# A nanobody against an ArsC family protein

The target is an ArsC family protein from Bacteriovoracales.

Target sequence: MYTMYGIKNCDTVKKAMKELESKNIAFDFFDFKKEVPSKEKILEWKKAMGEWPVNTKGRTYKIIKDDFEAATDAGKITLITENLSAVKRPILEKKGKVVCFGFDKTVYGEL

Starting nanobody, numbered sequentially along the chain: DVQLVESGGGLVQPGGSLRLSCAASESISGIANLAWYRQGPGEQRELVAVIYDDGRTIYADSVKGRFTISRDNAKNMVYLLMSNLRPEDTAVYYCNRLGGDPWGQGTQVTVSS

Modelled complex:
């Protein structure tokens, strides 16, 4: 069972959704506009990525960058939950394990 | 944050072999997927291979059967063994997590007679 995390209006997330739909792969969608991921989930993503799961080239991250870089781990989690458009998206999981951060056609093609 | 540094590139003849190394600054045991990418002259960066923490691998069609990605969690290393190299494999090769933002300097591979 797949779960995709993101924001539906994002072009990259739309591409990822279309790829899964074209392959008839069922998935649940966790919409950051409707729900906030738990602190535990954010820490799971950090561990799975080996870095905080933020898009450092994105507009939202650039706004919070100085605060984020200065914050403790707890403060970073708070900033992420308050600024979910900074999270790398989509995040695709299968049975709770990360498959992919962002969209990659080769990875999605092999699902 | 785990830093990743590429090495092992060089000049090699067509049909030759080369092993690239990616050294991590910290444990990679929990990192879900690690990957090699490459960028040829005037081209966009493309995914070459992925290895998951459970050992599953994915390869771009252009390298299947010729390249092997591996990870050594005890040494915090990721490798790309490239065999039967072709001139079109000429590129700067990058190691990163799948979806990672910061890119290292990469390591140049040149396949030429």
């Amino acid at each position: 069972m797949y779960t995709m995390y993101g924001i539906k209006n994002c072009d990259t997330v739309k591409k990822a959704m279309k790829e899964l739909e074209s392959k008839n792969i069922a998935f649940d969608f966790f919409d950051f506009k409707k729900e906030v991921p738990s602190k535990e989930k954010i820490l799971e993503w950090k561990k799975a990525m080996g870095e905080w799961p933020v898009n450092t080239k994105g507009r939202t991250y650039k706004i919070i960058k100085d605060d984020f870089e200065a914050a403790t781990d707890a403060g970073k989690i708070t900033l992420i939950t308050e600024n979910l458009s900074a999270v790398k998206r989509p995040i695709l999981e299968k049975k709770g394990k990360v498959v992919c951060f962002g969209f990659d056609k080769t990875v999605y093609g092999e699902l | 944050d785990v830093q990743l540094v590429e090495s092992g590139g060089g000049l090699v003849q067509p049909g030759g072999s080369l092993r690239l190394s990616c050294a991590a600054s910290e444990s990679i045991s929990g990192i879900a997927n690690l990957a090699w990418y490459r960028q040829g002259p005037g081209e966009q960066r493309e995914l070459v291979a992925v290895i998951y923490d459970d050992g599953r691998t994915i390869y771009a069609d252009s390298v299947k059967g010729r390249f092997t990605i591996s990870r050594d969690n005890a040494k915090n290393m990721v490798y790309l063994l490239m065999s039967n190299l072709r001139p079109e494999d000429t590129a700067v090769y990058y190691c990163n997590r799948l979806g990672g933002d910061p890119w290292g300097q990469g390591t140049q591979v040149t396949v030429s007679s």

None of these binders has been made or tested, and all structures and binding effects are predictions.

## CDR2, CDR1 and the target strand

The first variant is Y52R, in CDR2. Binder Y52 rests against target V99 and hydrogen-bonds to its backbone. Our model suggests that Y52R severely hinders recognition of the target. No reliable bound arrangement emerges, so there are no new contacts to examine, but a flexible, charged arginine is probably a poor substitute for a ring lying against valine.

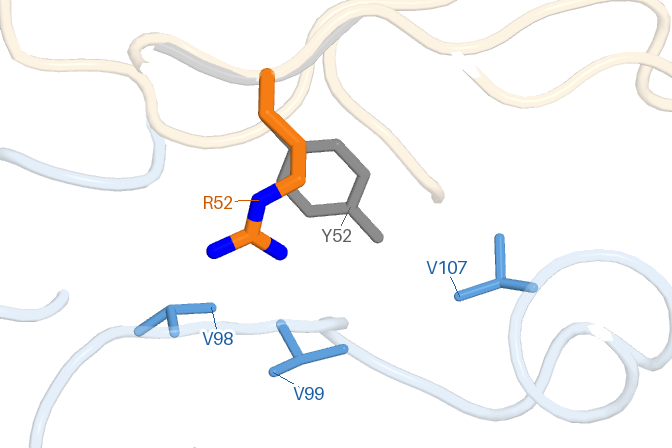
Y52R laid onto the earlier design's pose, with the old side chain in gray, the new one in orange and target V98, V99 and V107 in blue. Only one of the repeated predictions is pictured each time, with dashes for its possible hydrogen bonds; the description keeps to bonds found in a majority of the models.

D53G removes the neighboring CDR2 side chain, which forms a salt bridge with target K97. In the complex, this is predicted to be an affinity-reducing change. Glycine makes no lasting contact, and binder Y52 loses its hydrogen bond to target V99. The missing bonds may contribute, as may a more flexible loop.

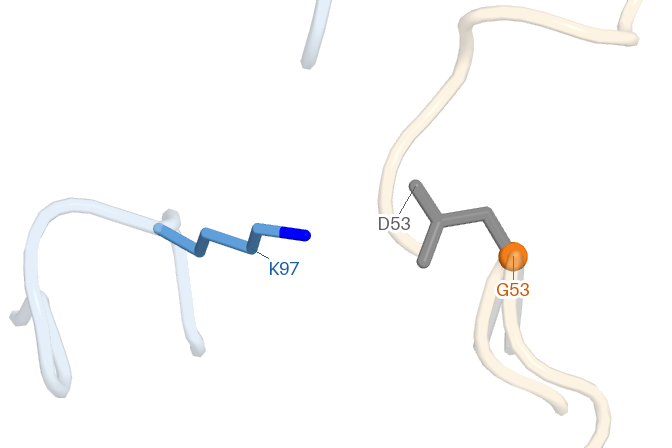
D53G, shown with target K97.

V50M lengthens a CDR2 residue that only grazes V107, on a target helix. The variant is expected to bind about as tightly as the running best, which remains the starting design. Methionine settles against V107, and binder L98 and D101 gain contacts with target D104 and K57, respectively. However, the Y52 hydrogen bond and the D53 salt bridge both disappear, so gains and losses may cancel.

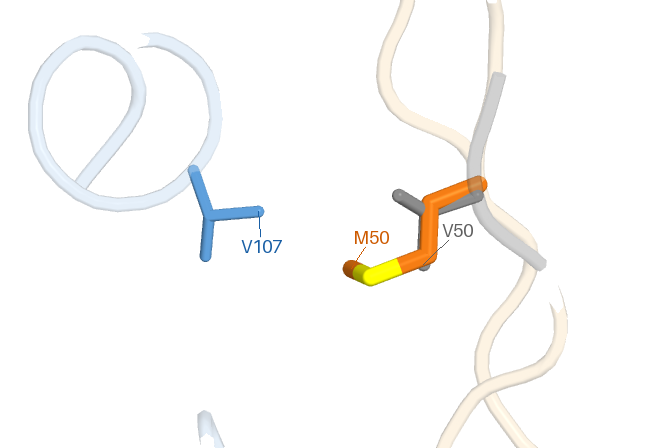
V50M, shown with target V107.

N33L replaces a CDR1 asparagine that hydrogen-bonds to the backbone of target V99. Set against the running best, its predicted binding is superior, and N33L is carried forward. Leucine gives up the hydrogen bond and lies against target V99 and C100. This nonpolar stretch of strand seems to reward hydrophobic packing more than the polar bond it replaces.

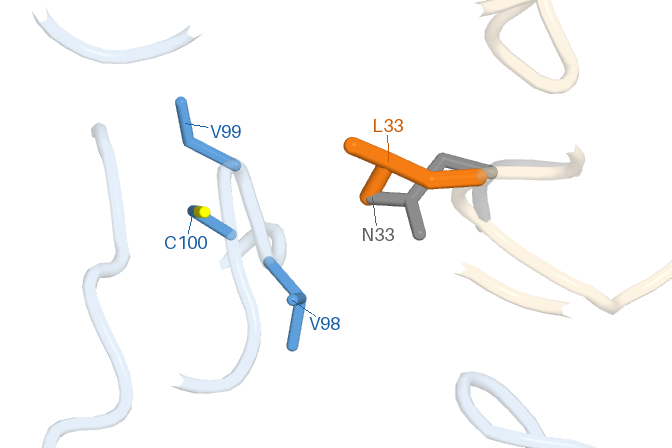
N33L, shown with target V98, V99 and C100.

On the N33L background, Y52W enlarges the CDR2 ring that touches target V99 and bonds to its backbone. Our model suggests that the edit hinders recognition. Tryptophan keeps a hydrogen bond to that backbone, but its packing shifts from V99 to target V107. The bond alone is apparently not enough, and where the ring sits may matter too.

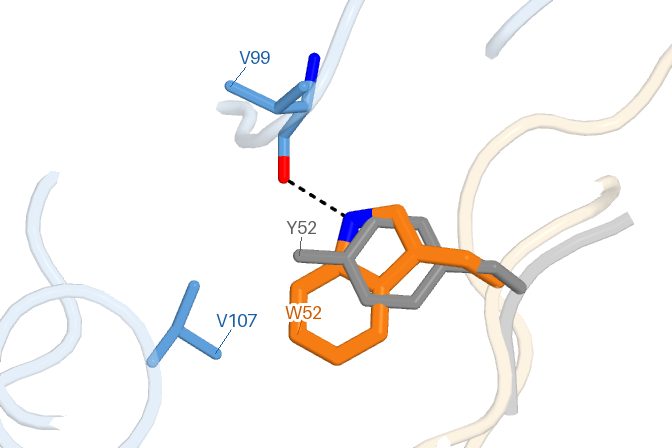
Y52W, shown with target V99 and V107.

## CDR3 and the target loops

G100S adds a small polar side chain to CDR3, where glycine only brushes target M49, E51 and K88. The change is computed to be affinity-neutral and is not kept. Serine hydrogen-bonds to E51, while binder R97 trades its hydrogen bond to target G50 for simple packing. Binder I31 also loses target M49, and binder L33 loses target C100. These small losses plausibly offset the new bond.

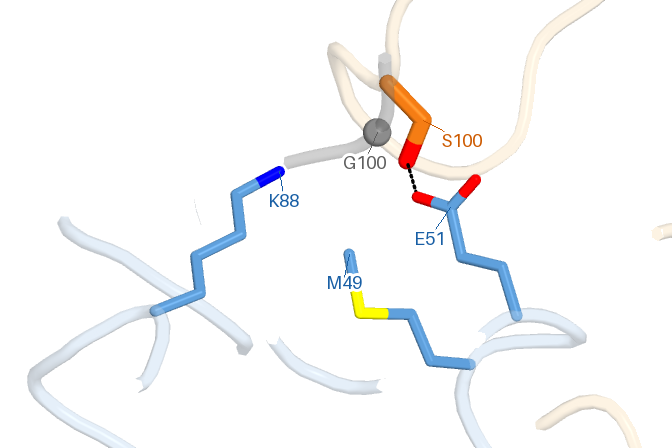
G100S, shown with target M49, E51 and K88.

G99I places a branched, nonpolar side chain on a CDR3 glycine whose backbone hydrogen-bonds to target K88. This variant is predicted to bind less tightly than the running best. The backbone bond survives, but isoleucine adds no steady contact. Binder D101 loses its salt bridge with K88, and binder I31 and L33 again part from target M49 and C100. The added bulk may displace the loop while offering nothing in return.

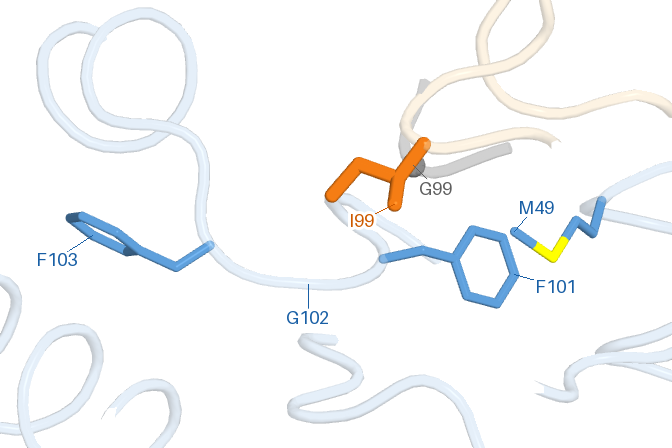
G99I, shown with target M49, F101, G102 and F103.

R97H alters a CDR3 arginine that hydrogen-bonds to the backbones of target M49 and G50, leans on M49 and E51, and forms a salt bridge with E51. Compared with the running best, its modelled binding is inferior. Histidine touches M49 and G50 but makes none of the polar interactions, and binder L33 loses target C100. Shorter and mostly uncharged, histidine probably cannot serve both the backbone carbonyls and the glutamate.

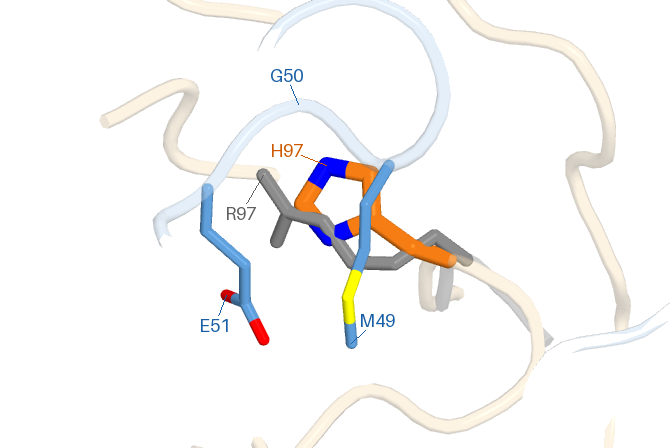
R97H, shown with target M49, G50 and E51.

R97E reverses the charge of the same arginine, the partner of target M49, G50 and E51. Our model suggests that this greatly impairs recognition, and it cannot place the binder with confidence. A carboxylate cannot donate hydrogen bonds to carbonyls and would likely repel E51, which could explain why glutamate fares worse than histidine.

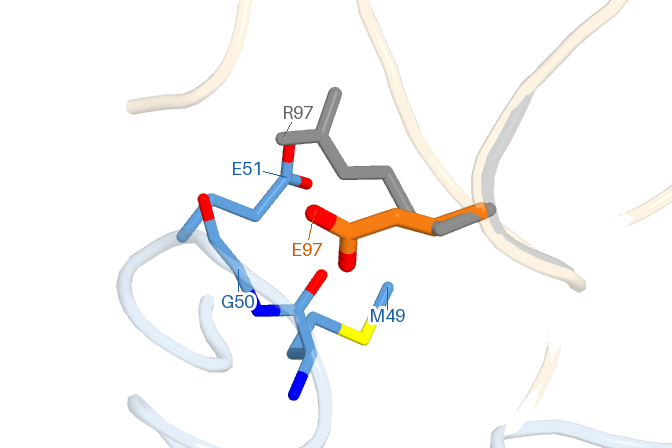
R97E laid onto the earlier design's pose, with target M49, G50 and E51.

## CDR2 and CDR1 along the strand and helices

Y52F takes the hydroxyl off the CDR2 tyrosine that sits against target V99 and bonds to its backbone. For the complex, the prediction is an affinity-reducing change. Phenylalanine retains the packing but loses the hydrogen bond, and the salt bridge from binder D101 to target K88 also goes. Together with the arginine and tryptophan variants, this suggests that position 52 needs both a well-fitted ring and a hydrogen-bonding group.

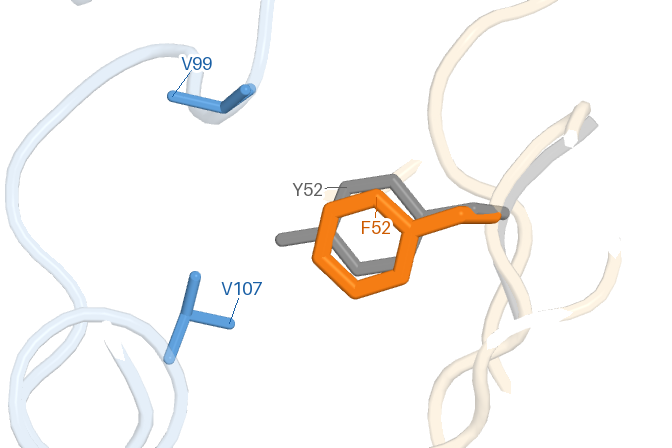
Y52F, shown with target V99 and V107.

I58P edits a CDR2 isoleucine that lies against V107 and E110 on a target helix. The variant is expected to bind far less tightly than the running best. Proline reaches only E110, while binder L33 loses target C100 and binder D101 loses its salt bridge with target K88. Proline also lacks a backbone NH and restricts the chain's geometry, so local distortion may add to the cost of the lost packing.

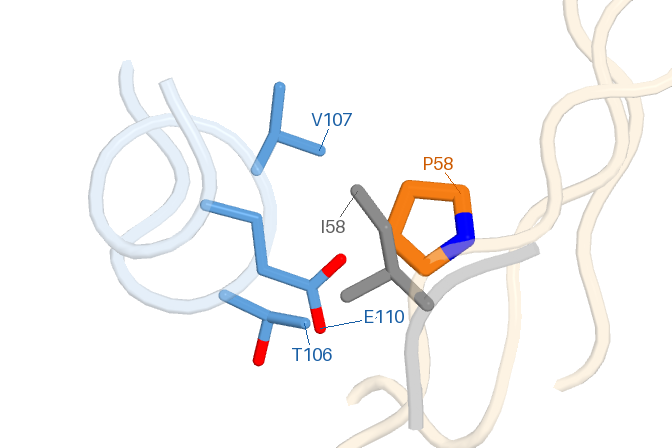
I58P, shown with target T106, V107 and E110.

I31H puts a polar ring in CDR1, where isoleucine covers target M49 and G50 at the end of a helix. Set against the running best, its predicted binding is inferior. Histidine turns to target K47. The backbone pairing also shifts: binder A32 bonds to K47 instead of target A48, and binder L33 now bonds to and touches A48. Binder V2 loses its backbone bond to G50, and binder D1 leaves target E51. CDR1 appears to slip into a less favorable register.

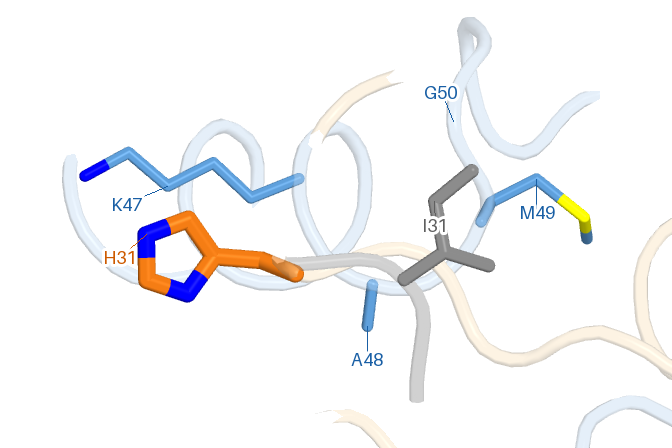
I31H, shown with target K47, A48, M49 and G50.

D54L swaps a CDR2 aspartate that has no persistent target contact for a hydrophobic residue. Our model suggests that the edit strongly hinders recognition, leaving no trustworthy bound structure. Direct contacts do not explain this. Aspartate often stabilizes tight turns, so it may help shape CDR2.

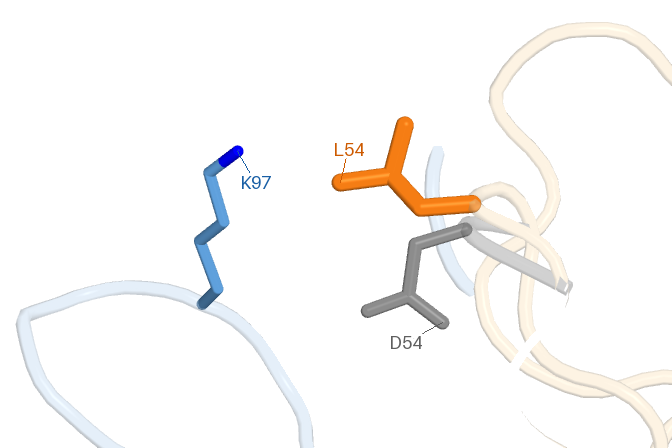
D54L laid onto the earlier design's pose, with target K97.

I31W brings a large aromatic side chain to the CDR1 position that covers target M49 and G50. This is computed to be an affinity-reducing change. Tryptophan keeps only G50, and binder D1 and V2 lose the same contacts as with histidine. Binder L33 exchanges target C100 for F101, binder L47 gains target D104, and binder D61 comes close to the like-charged target E110. Both rings tried here seem to shift the binder, which suggests that isoleucine's compact shape suits the site.

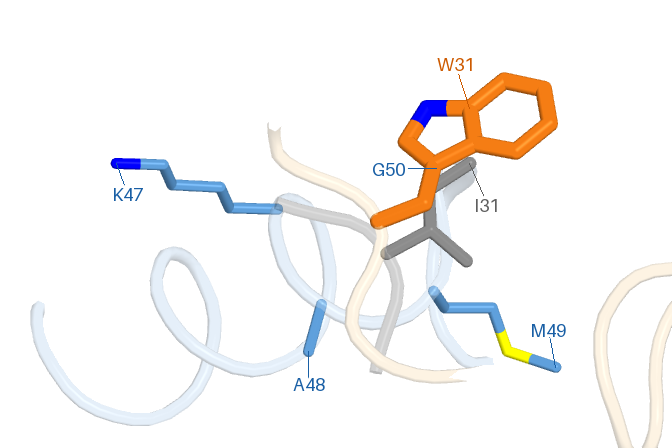
I31W, shown with target K47, A48, M49 and G50.

## The middle of CDR3

G99N adds an amide side chain to the CDR3 glycine whose backbone bonds to target K88. The variant is predicted to bind more tightly than the running best, and G99N is carried forward alongside N33L. Asparagine preserves the K88 bond and adds hydrogen bonds to the backbones of target F101 and F103. The contrast with the similarly sized isoleucine suggests that a side chain pays off here when it can satisfy these polar backbone groups.

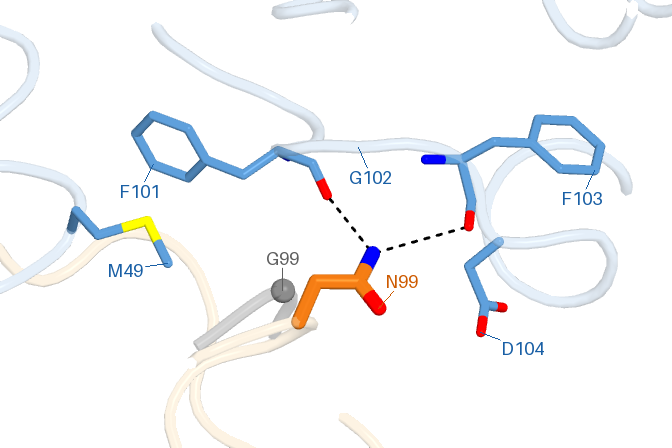
G99N, shown with target M49, F101, G102, F103 and D104.

On the N33L+G99N background, L98R introduces a positive charge where a CDR3 leucine nestles against target D104 and V107. Compared with the running best, its modelled binding is far inferior, and no dependable complex is obtained. Although D104 is acidic, the site probably calls for nonpolar packing and may have no room for a long, charged side chain.

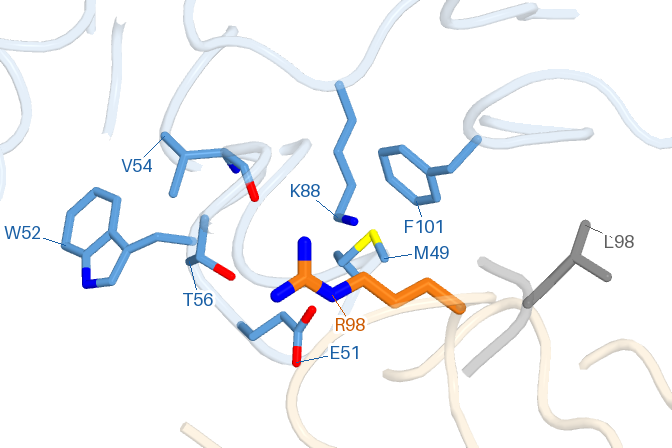
L98R laid onto the earlier design's pose, with target M49, E51, W52, V54, T56, K88 and F101.

## The whole interface

The best design overall is N33L+G99N, which is predicted to bind far better than the starting nanobody, with a confidently modelled interface.

Final sequence: DVQLVESGGGLVQPGGSLRLSCAASESISGIALLAWYRQGPGEQRELVAVIYDDGRTIYADSVKGRFTISRDNAKNMVYLLMSNLRPEDTAVYYCNRLNGDPWGQGTQVTVSS

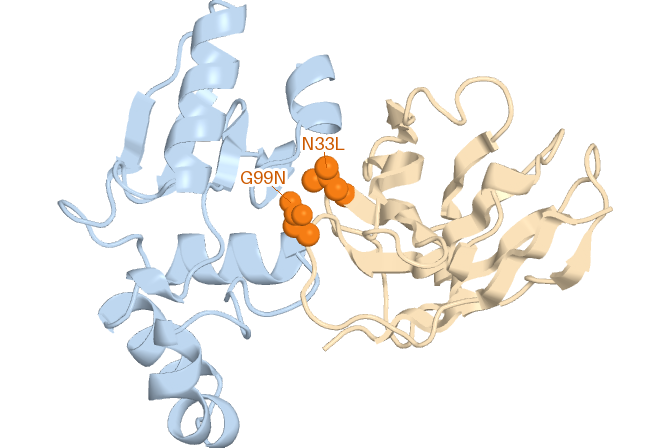
The final complex, with the target in pale blue, the binder in pale orange and the side chains changed by N33L+G99N as orange spheres.

The predictions favor a binder that combines fitted nonpolar packing with hydrogen bonds to the target's backbone. Aliphatic side chains supply much of the packing: binder I31 on target M49 and G50, L33 on target V99, C100 and V107, I58 on target T106, V107 and E110, and L98 on target D104 and V107.

At the binder's polar positions, the predictions favor tyrosine at 52, which both touches and bonds to target V99, arginine at 97 for target E51 and the M49 and G50 backbones, and asparagine at 99 for the target F101 and F103 backbones. The final model also has backbone bonds from binder V2 and A32 to target G50 and A48, and binder D101 engages target E51, T56 and K88, although no edit probes these binder positions directly.

The predictions argue most strongly against arginine at binder positions 52 or 98, glutamate at 97, proline at 58 and leucine at 54, even though D54 makes no steady contact. They also disfavor rings at 31, other aromatics at 52, glycine at 53, histidine at 97 and isoleucine at 99. An added contact, as at 50 or 100, brings no predicted gain in these variants, where existing contacts are lost along the way.